# Substitutions in an antibody Fv against the sulfur carrier ThiS

The most distinctive residue of the site was the last one, a glycine ending the slender tail of the bacterial sulfur carrier protein ThiS. All structures and binding outcomes here were predicted from models, and none was measured.

Target sequence: MVLHINGEARELPLEAASVRELLEHLDLGSKLILVELNREAVDRSSFDEVVVRDGDAIELVQFVGGG

Starting Fv: VH: QVQLQQSGPRLVRPSQTLSLTCAISGDSITSSAYHLSWIRQSPSRGLEWLGRTLYFQKFQNDYAVSVKSRITVNPDTSRNQFTLQLNSVTPEDTALYYCARILLFLEDDEDDYEDYWGQGTLVTVSS VL: QSALTQPASVSGSPGQSITISCTGTSSDVVKYSTVNWYQQHPDKAPKVLLYEVSKRASGVSSRFSGSKSGNTASLTISGLQAEDQADYHCSSYAIHNETVFGGGTKLTVL

In silico complex, binder last:
């Protein structure tokens, strides 16, 4: 599938993925990532259920700090 | 100056619910992106992160897998506080409980790491 | 068992350098790009020293430094002082948005 991630088109060897699967594929699973899918915030508790598909626009925001 | 003040019971019976409150003075819990976290400490397990609430457009919660079925963290913006609720406690939940407010920031911001901790509440779970 | 392994204790003399390790396992899906280090004196809450492996929090002495190699993060304290005698904890973000702590290391200054 092709996703628009932070404004940049990227081809992935998946036809569909949950948000959590996408983050793991991008090696971001251990980082604090906040997600907008098609300009709507995705609750972090929903990362396993919310699915991204071909043509979706996704914004990934990585925060530092926290604990 | 920001301060975190903890309150709640020091003795809880097995099977009951442990409830603790962390009240923040000197700043709002939504003035920036914060992790509002609960961490406990015991001689046998050291520091153990239990869970947090995070404000980004709305409050979202993260919980440790070990307590996920029993824990709730609730923010209360009107009282500028957040609470821990831990259900069905056992003696293994005996610990020193801390709350913490820890800043989240973007890497290219001028902000620095910032953490404020409560003084701790020693909770004993015993019959 | 902790997902992050630290030595139970280390010791050093004033003026020396010491290193405390924090090692995770790949089986816990813990990644070490987000390691924090905390100092804790007796009867006090922990206080952050380092975040993001090697970045010092505001007001933290340059005697404290951090590094990572593979699955092991390290805290180095140079020019050891009596006031450095404390417990030291590492933490990291883990998969499913958790924070995990190491078991802690007691530093004794002799």

Binder residues are marked HC (heavy chain) or LC (light chain) and numbered sequentially along each chain; unmarked residues belong to the target. In the starting model, the target's tail, F63 to G67, lay among HC H35, CDR-H3 and LC Y93, while CDR-H2 met L34, D43 and R44. Each variant was compared with the template, meaning the best design so far.

## 1. LC K31R

The LC K31R variant was predicted to bind far more tightly than the start. In CDR-L1, lysine had only grazed D27, whereas arginine formed a salt bridge with E24 and a hydrogen bond to the G29 backbone. Its broad guanidinium group probably let it engage helix and loop together. This variant became the template.

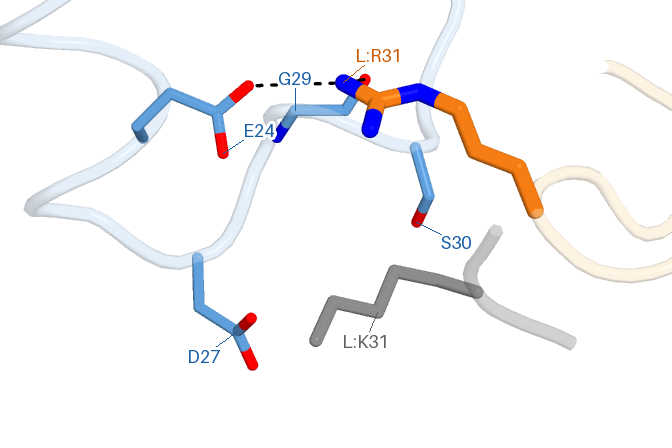
LC K31R near E24, D27, G29 and S30, with the old side chain gray, the new one orange and target residues blue. Here and below, any dashes link polar atoms that lie close in one sampled model; only those that persist from model to model count as bonds in the text.

## 2. HC F105T + LC R31I + LC Y93H

HC F105T + LC R31I + LC Y93H appeared highly detrimental to predicted binding. Isoleucine touched target K31 but could not replace arginine's polar bonds. In CDR-H3, threonine met V61 instead of V64 and G65, while the CDR-L3 histidine kept tyrosine's contacts and added F63. The lost salt bridge plausibly contributed.

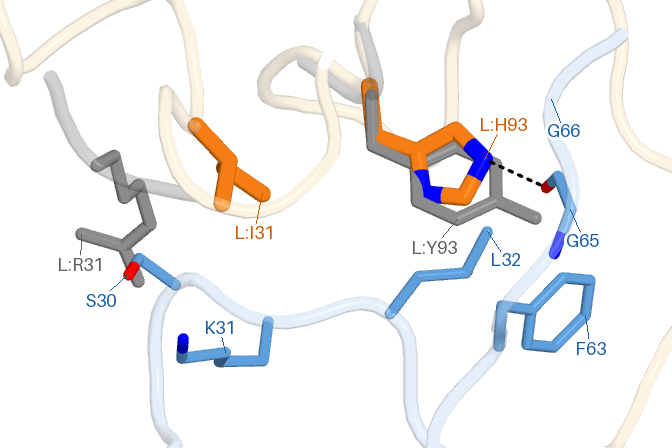
LC Y93H and LC R31I with target S30, K31, L32, F63 and G65.

## 3. HC F56Y + HC F105P

HC F56Y + HC F105P likely made a far looser binder, by the model's estimate. HC F56 had covered L34, E36 and A41, and HC F105 had paired its backbone with V64. Proline restricts the backbone and lacks an amide hydrogen, so it may have disturbed that pairing, but the variant could not be placed reliably enough to tell.

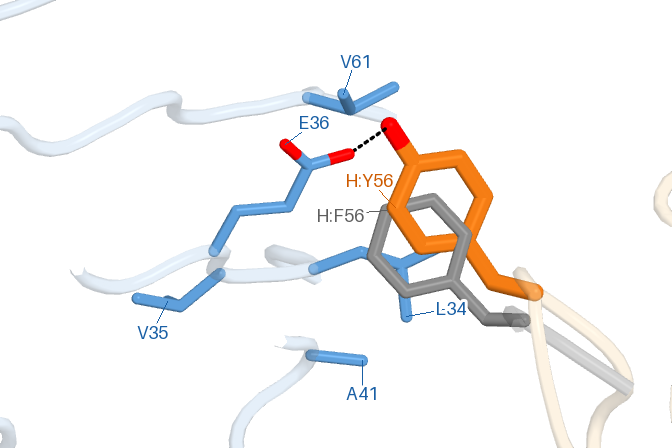
HC F56Y with target L34, V35, E36, A41 and V61.

## 4. HC Q60F

Much weaker binding was computed for HC Q60F. This CDR-H2 glutamine had touched D43 and hydrogen-bonded to the R44 backbone. Phenylalanine spread over A41, V42 and D43 without that bond, and HC H35 lost its bond to G67. In this template, the wider packing apparently did not repay the polar losses.

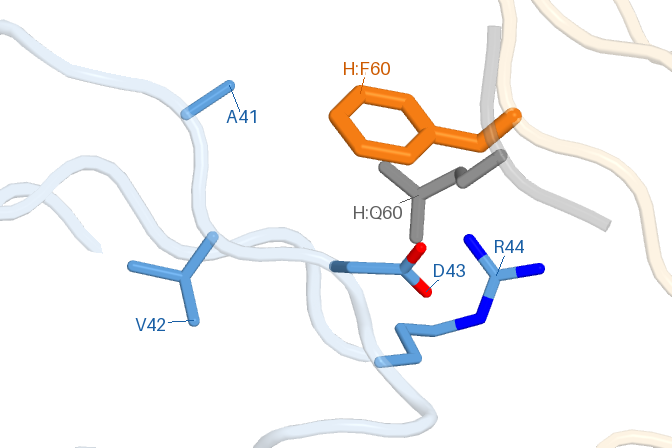
HC Q60F beside target A41, V42, D43 and R44.

## 5. LC N36D + LC E52S + LC N97Y

The LC N36D + LC E52S + LC N97Y variant was expected to bind far less tightly than the template. Aspartate and serine bonded to the backbone at G66 and V64, respectively. Tyrosine, in CDR-L3, lay against K31, L32, R44 and F47 but gave up asparagine's hydrogen bond to R44. The bond from HC H35 to G67 also disappeared, and these losses may have outweighed the gains.

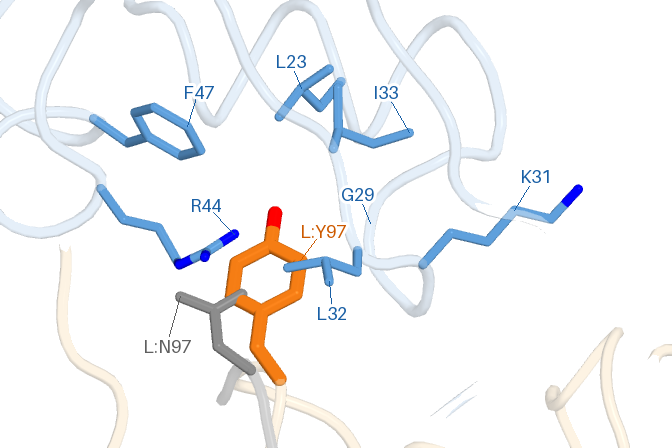
LC N97Y among target K31, L32, R44 and F47.

## 6. LC R31K + LC Y32A

LC R31K + LC Y32A looked very damaging to modelled binding. The restored lysine found no lasting partner, and alanine only brushed S30, where tyrosine had packed. This agreed with the earlier preference for arginine, although the cost of removing the ring could not be separated.

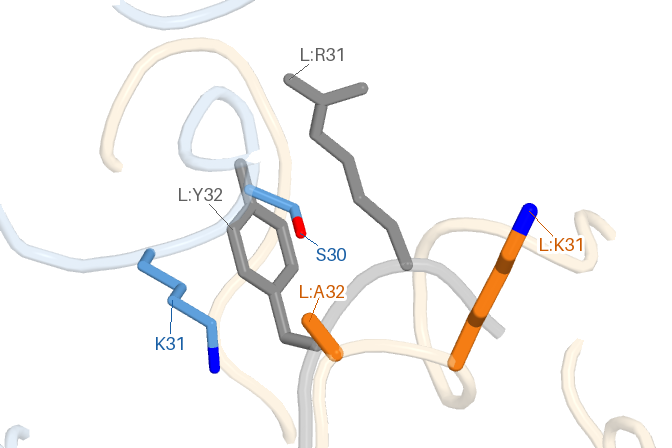
LC Y32A and LC R31K near target S30 and K31.

## 7. HC L103G

HC L103G was predicted to make the Fv a far looser binder. The backbone hydrogen bond from this CDR-H3 position to G66 vanished, as did the bonds from HC H35, HC S37 and HC W49 to G67. Glycine can form the same backbone bonds as leucine, so the cause was probably a change in how this particular loop seated the tail.

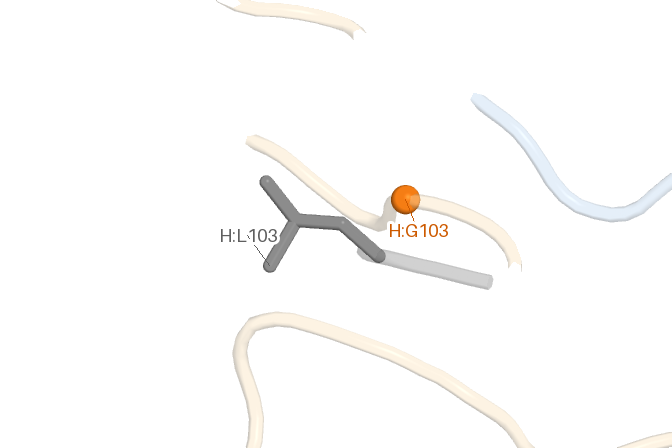
HC L103G, with no target residue near enough to be drawn.

## 8. HC Q60F + HC L103G + HC F105L

Tighter binding was computed for HC Q60F + HC L103G + HC F105L. HC F60 covered A41 to D43, HC G103 skimmed the tail, and HC L105 rested on V61 instead of V64 and G65. LC N36 gained a bond to G66, while HC D62 lost its salt bridge with R44.

The first two substitutions had each fared much worse alone. Leucine may have allowed a CDR-H3 arrangement that suited the glycine, but it was never tested by itself. All three were carried forward.

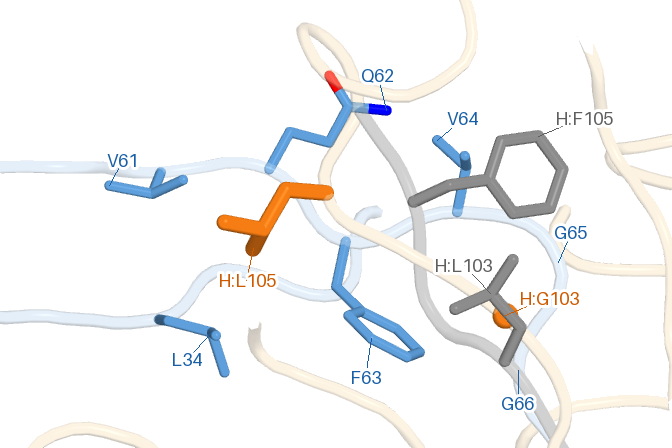
HC F105L and HC L103G with target L34 and V61 to G66.

## 9. HC Q57K

The HC Q57K variant was predicted to bind less tightly than the new template. Glutamine, in CDR-H2, had hydrogen-bonded to E36 and to the backbone of R39 and A41. Lysine made a salt bridge with E36 and still touched A41, but lost the backbone bonds. An amide, which both donates and accepts hydrogen bonds, seemed the better match.

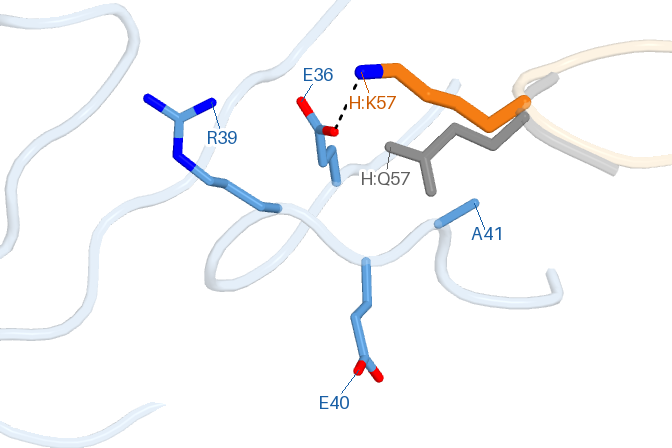
HC Q57K beside target E36, R39, E40 and A41.

## 10. HC L104R + HC D109I + LC Y51K

HC L104R + HC D109I + LC Y51K appeared strongly unfavorable for predicted binding. Arginine leaned on F63 without leucine's backbone pairing to V64, and lysine scarcely reached V64 and G65, which the framework tyrosine had covered. HC position 109 had no stable contact either way. HC H35 also let go of G66 and G67, suggesting a poorly seated tail.

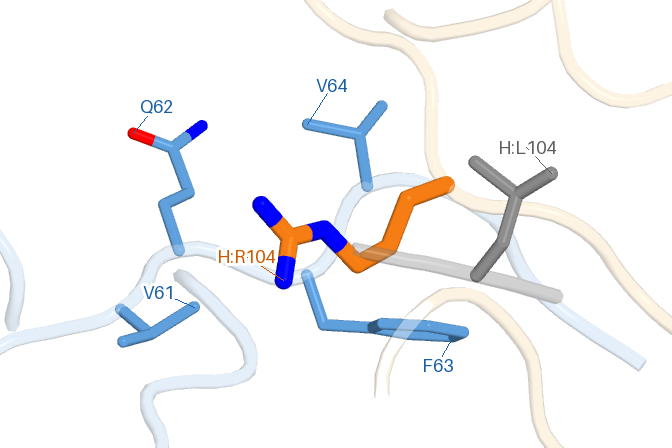
HC L104R along target V61, Q62, F63 and V64.

## 11. HC F60G + HC L104F + LC Y51F

In the model, HC F60G + HC L104F + LC Y51F made a much looser binder. Glycine left A41 to D43 untouched, HC F104 met V64 without the backbone bond, and LC F51 lost contact with the tail. The whole pose shifted, which obscured the part each substitution played.

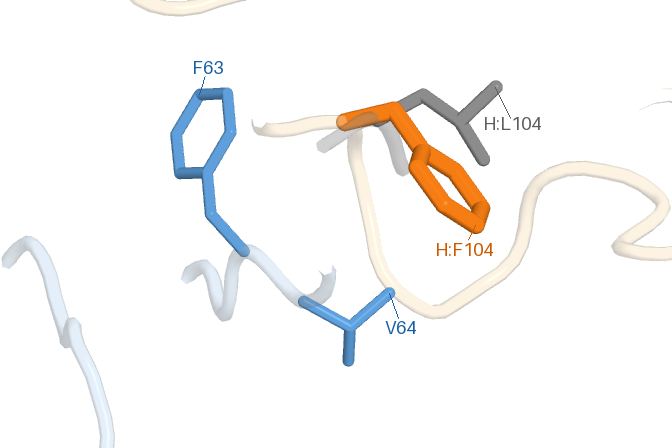
HC L104F near target F63 and V64.

## 12. LC V30G + LC Y93E

The computation gave tighter binding for LC V30G + LC Y93E. LC Y93 had contacted L32 and R44; glutamate kept L32, packed against G66 and hydrogen-bonded to the G67 backbone. HC H35 gained bonds to R44 and G66. A better fit around the tip of the tail was a plausible cause, though LC V30G, with no stable contact before or after, could have acted indirectly. Both entered the template.

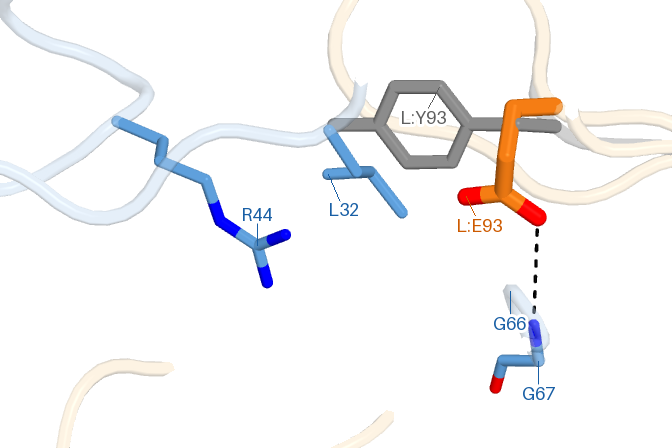
LC Y93E among target L32, R44, G66 and G67.

## 13. HC F56V + HC I102T

The HC F56V + HC I102T variant was expected to bind much less tightly. Phenylalanine had spanned L34, V35, E36 and A41, of which valine reached only L34. Threonine traded isoleucine's packing against G67 for a bond to the G66 backbone. Lost nonpolar contact at either position could explain the result.

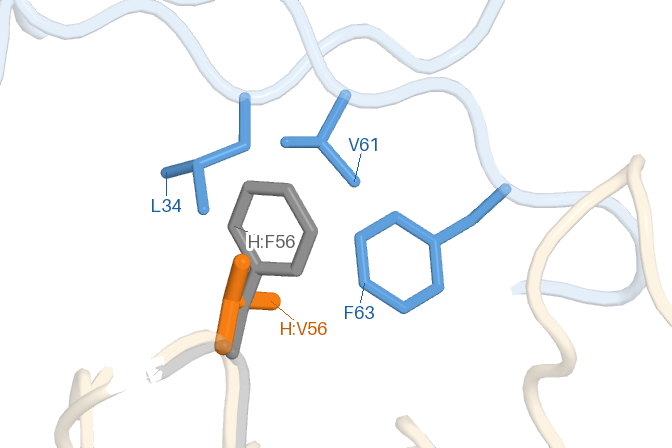
HC F56V with target L34, V61 and F63.

## 14. HC F56Y + HC F60L + HC G103L

HC F56Y + HC F60L + HC G103L seemed highly detrimental to computed binding. Tyrosine hydrogen-bonded to E36 but lost V35 and A41, HC L60 kept only D43, and the restored HC L103 merely grazed V64. Thinner coverage around A41 may have mattered, as may the lost bond from HC H35 to G66.

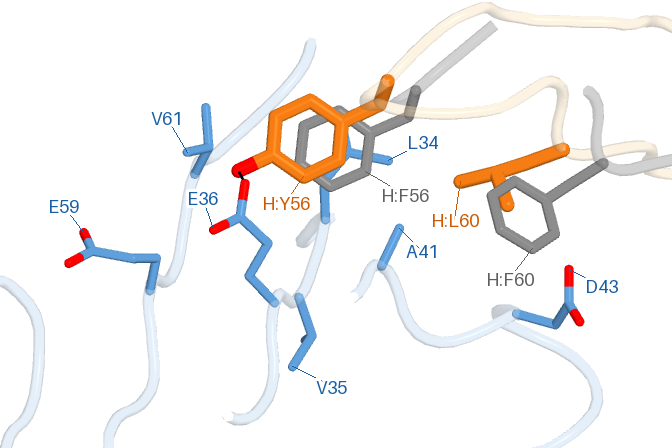
HC F56Y and HC F60L with target L34, V35, E36, A41 and D43.

## 15. HC Q57K + HC F60L + LC S33D

HC Q57K + HC F60L + LC S33D was predicted to yield a far looser binder. Lysine again exchanged backbone bonds for a salt bridge with E36, and leucine again reached only D43. In CDR-L1, aspartate lost serine's hydrogen bonds to S30 and K31 and did not pair with that target lysine despite its opposite charge. The losses probably accumulated.

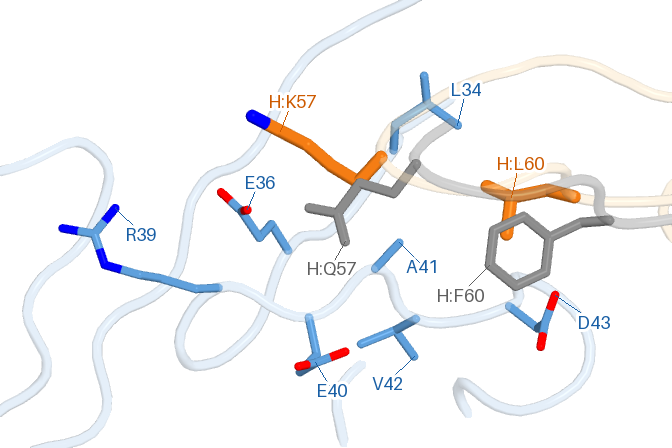
HC Q57K and HC F60L with target L34, E36 and R39 to D43.

## 16. HC F56I + HC F60H

Far weaker binding was computed for HC F56I + HC F60H. The two phenylalanines had covered L34 to E36 and A41 to D43. A branched side chain and a smaller, polar ring may have covered them poorly, but no trustworthy pose emerged to explain the result.

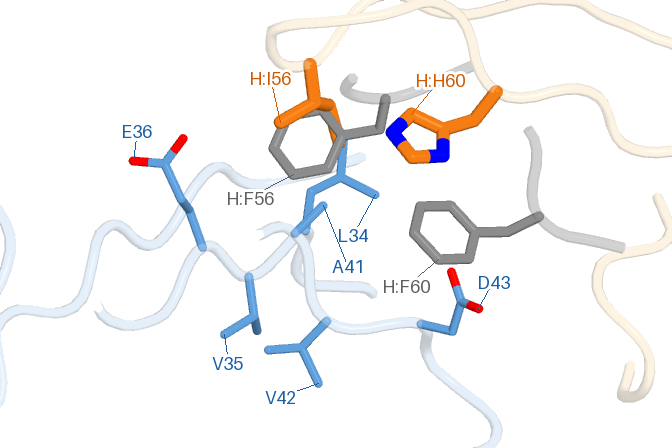
HC F56I and HC F60H with target L34 to E36 and A41 to D43.

## The best design and what the predictions favored

Variant 12 ranked highest and was predicted to bind far more tightly than the start, with a confidently modelled interface. It carried HC Q60F + HC L103G + HC F105L + LC V30G + LC K31R + LC Y93E.

Final Fv: VH: QVQLQQSGPRLVRPSQTLSLTCAISGDSITSSAYHLSWIRQSPSRGLEWLGRTLYFQKFFNDYAVSVKSRITVNPDTSRNQFTLQLNSVTPEDTALYYCARIGLLLEDDEDDYEDYWGQGTLVTVSS VL: QSALTQPASVSGSPGQSITISCTGTSSDVGRYSTVNWYQQHPDKAPKVLLYEVSKRASGVSSRFSGSKSGNTASLTISGLQAEDQADYHCSSEAIHNETVFGGGTKLTVL

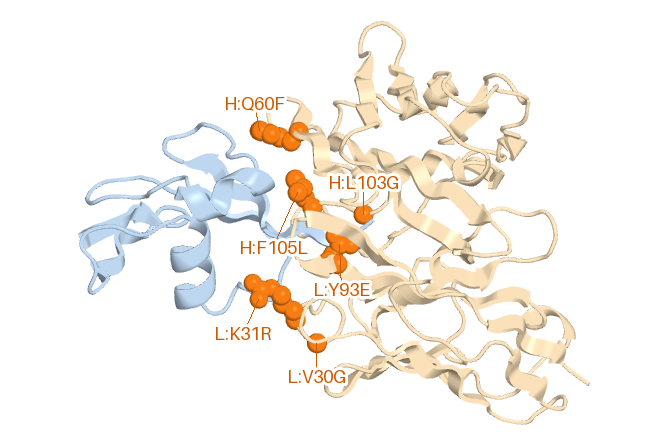
The final complex, with the target pale blue, the binder pale orange and side chains that differ from the start as orange spheres.

The predictions favored holding the target's tail by its backbone, since its glycines offer no side chains. HC H35, HC S37, HC W49, LC N36, LC E93 and LC T99 supplied hydrogen bonds to G65 through G67. HC L104 and HC L106 paired backbones with V64 and Q62, while HC I102, HC Y113 and LC Y51 added nonpolar packing.

On the folded body, the preferred design placed phenylalanines at HC 56 and HC 60, an amide at HC 57, and leucine at HC 105 against L34 and V61. In CDR-L1, the small, polar LC S33 met S30 and K31. Arginine outranked lysine at LC 31, although its salt bridge with E24 was not among the final contacts.

The predictions disfavored variants that shrank the CDR-H2 rings, traded backbone bonds for a charge pair, or unseated the tail. HC F60 and HC G103 were favored only together with HC L105, so the three are best treated as a set.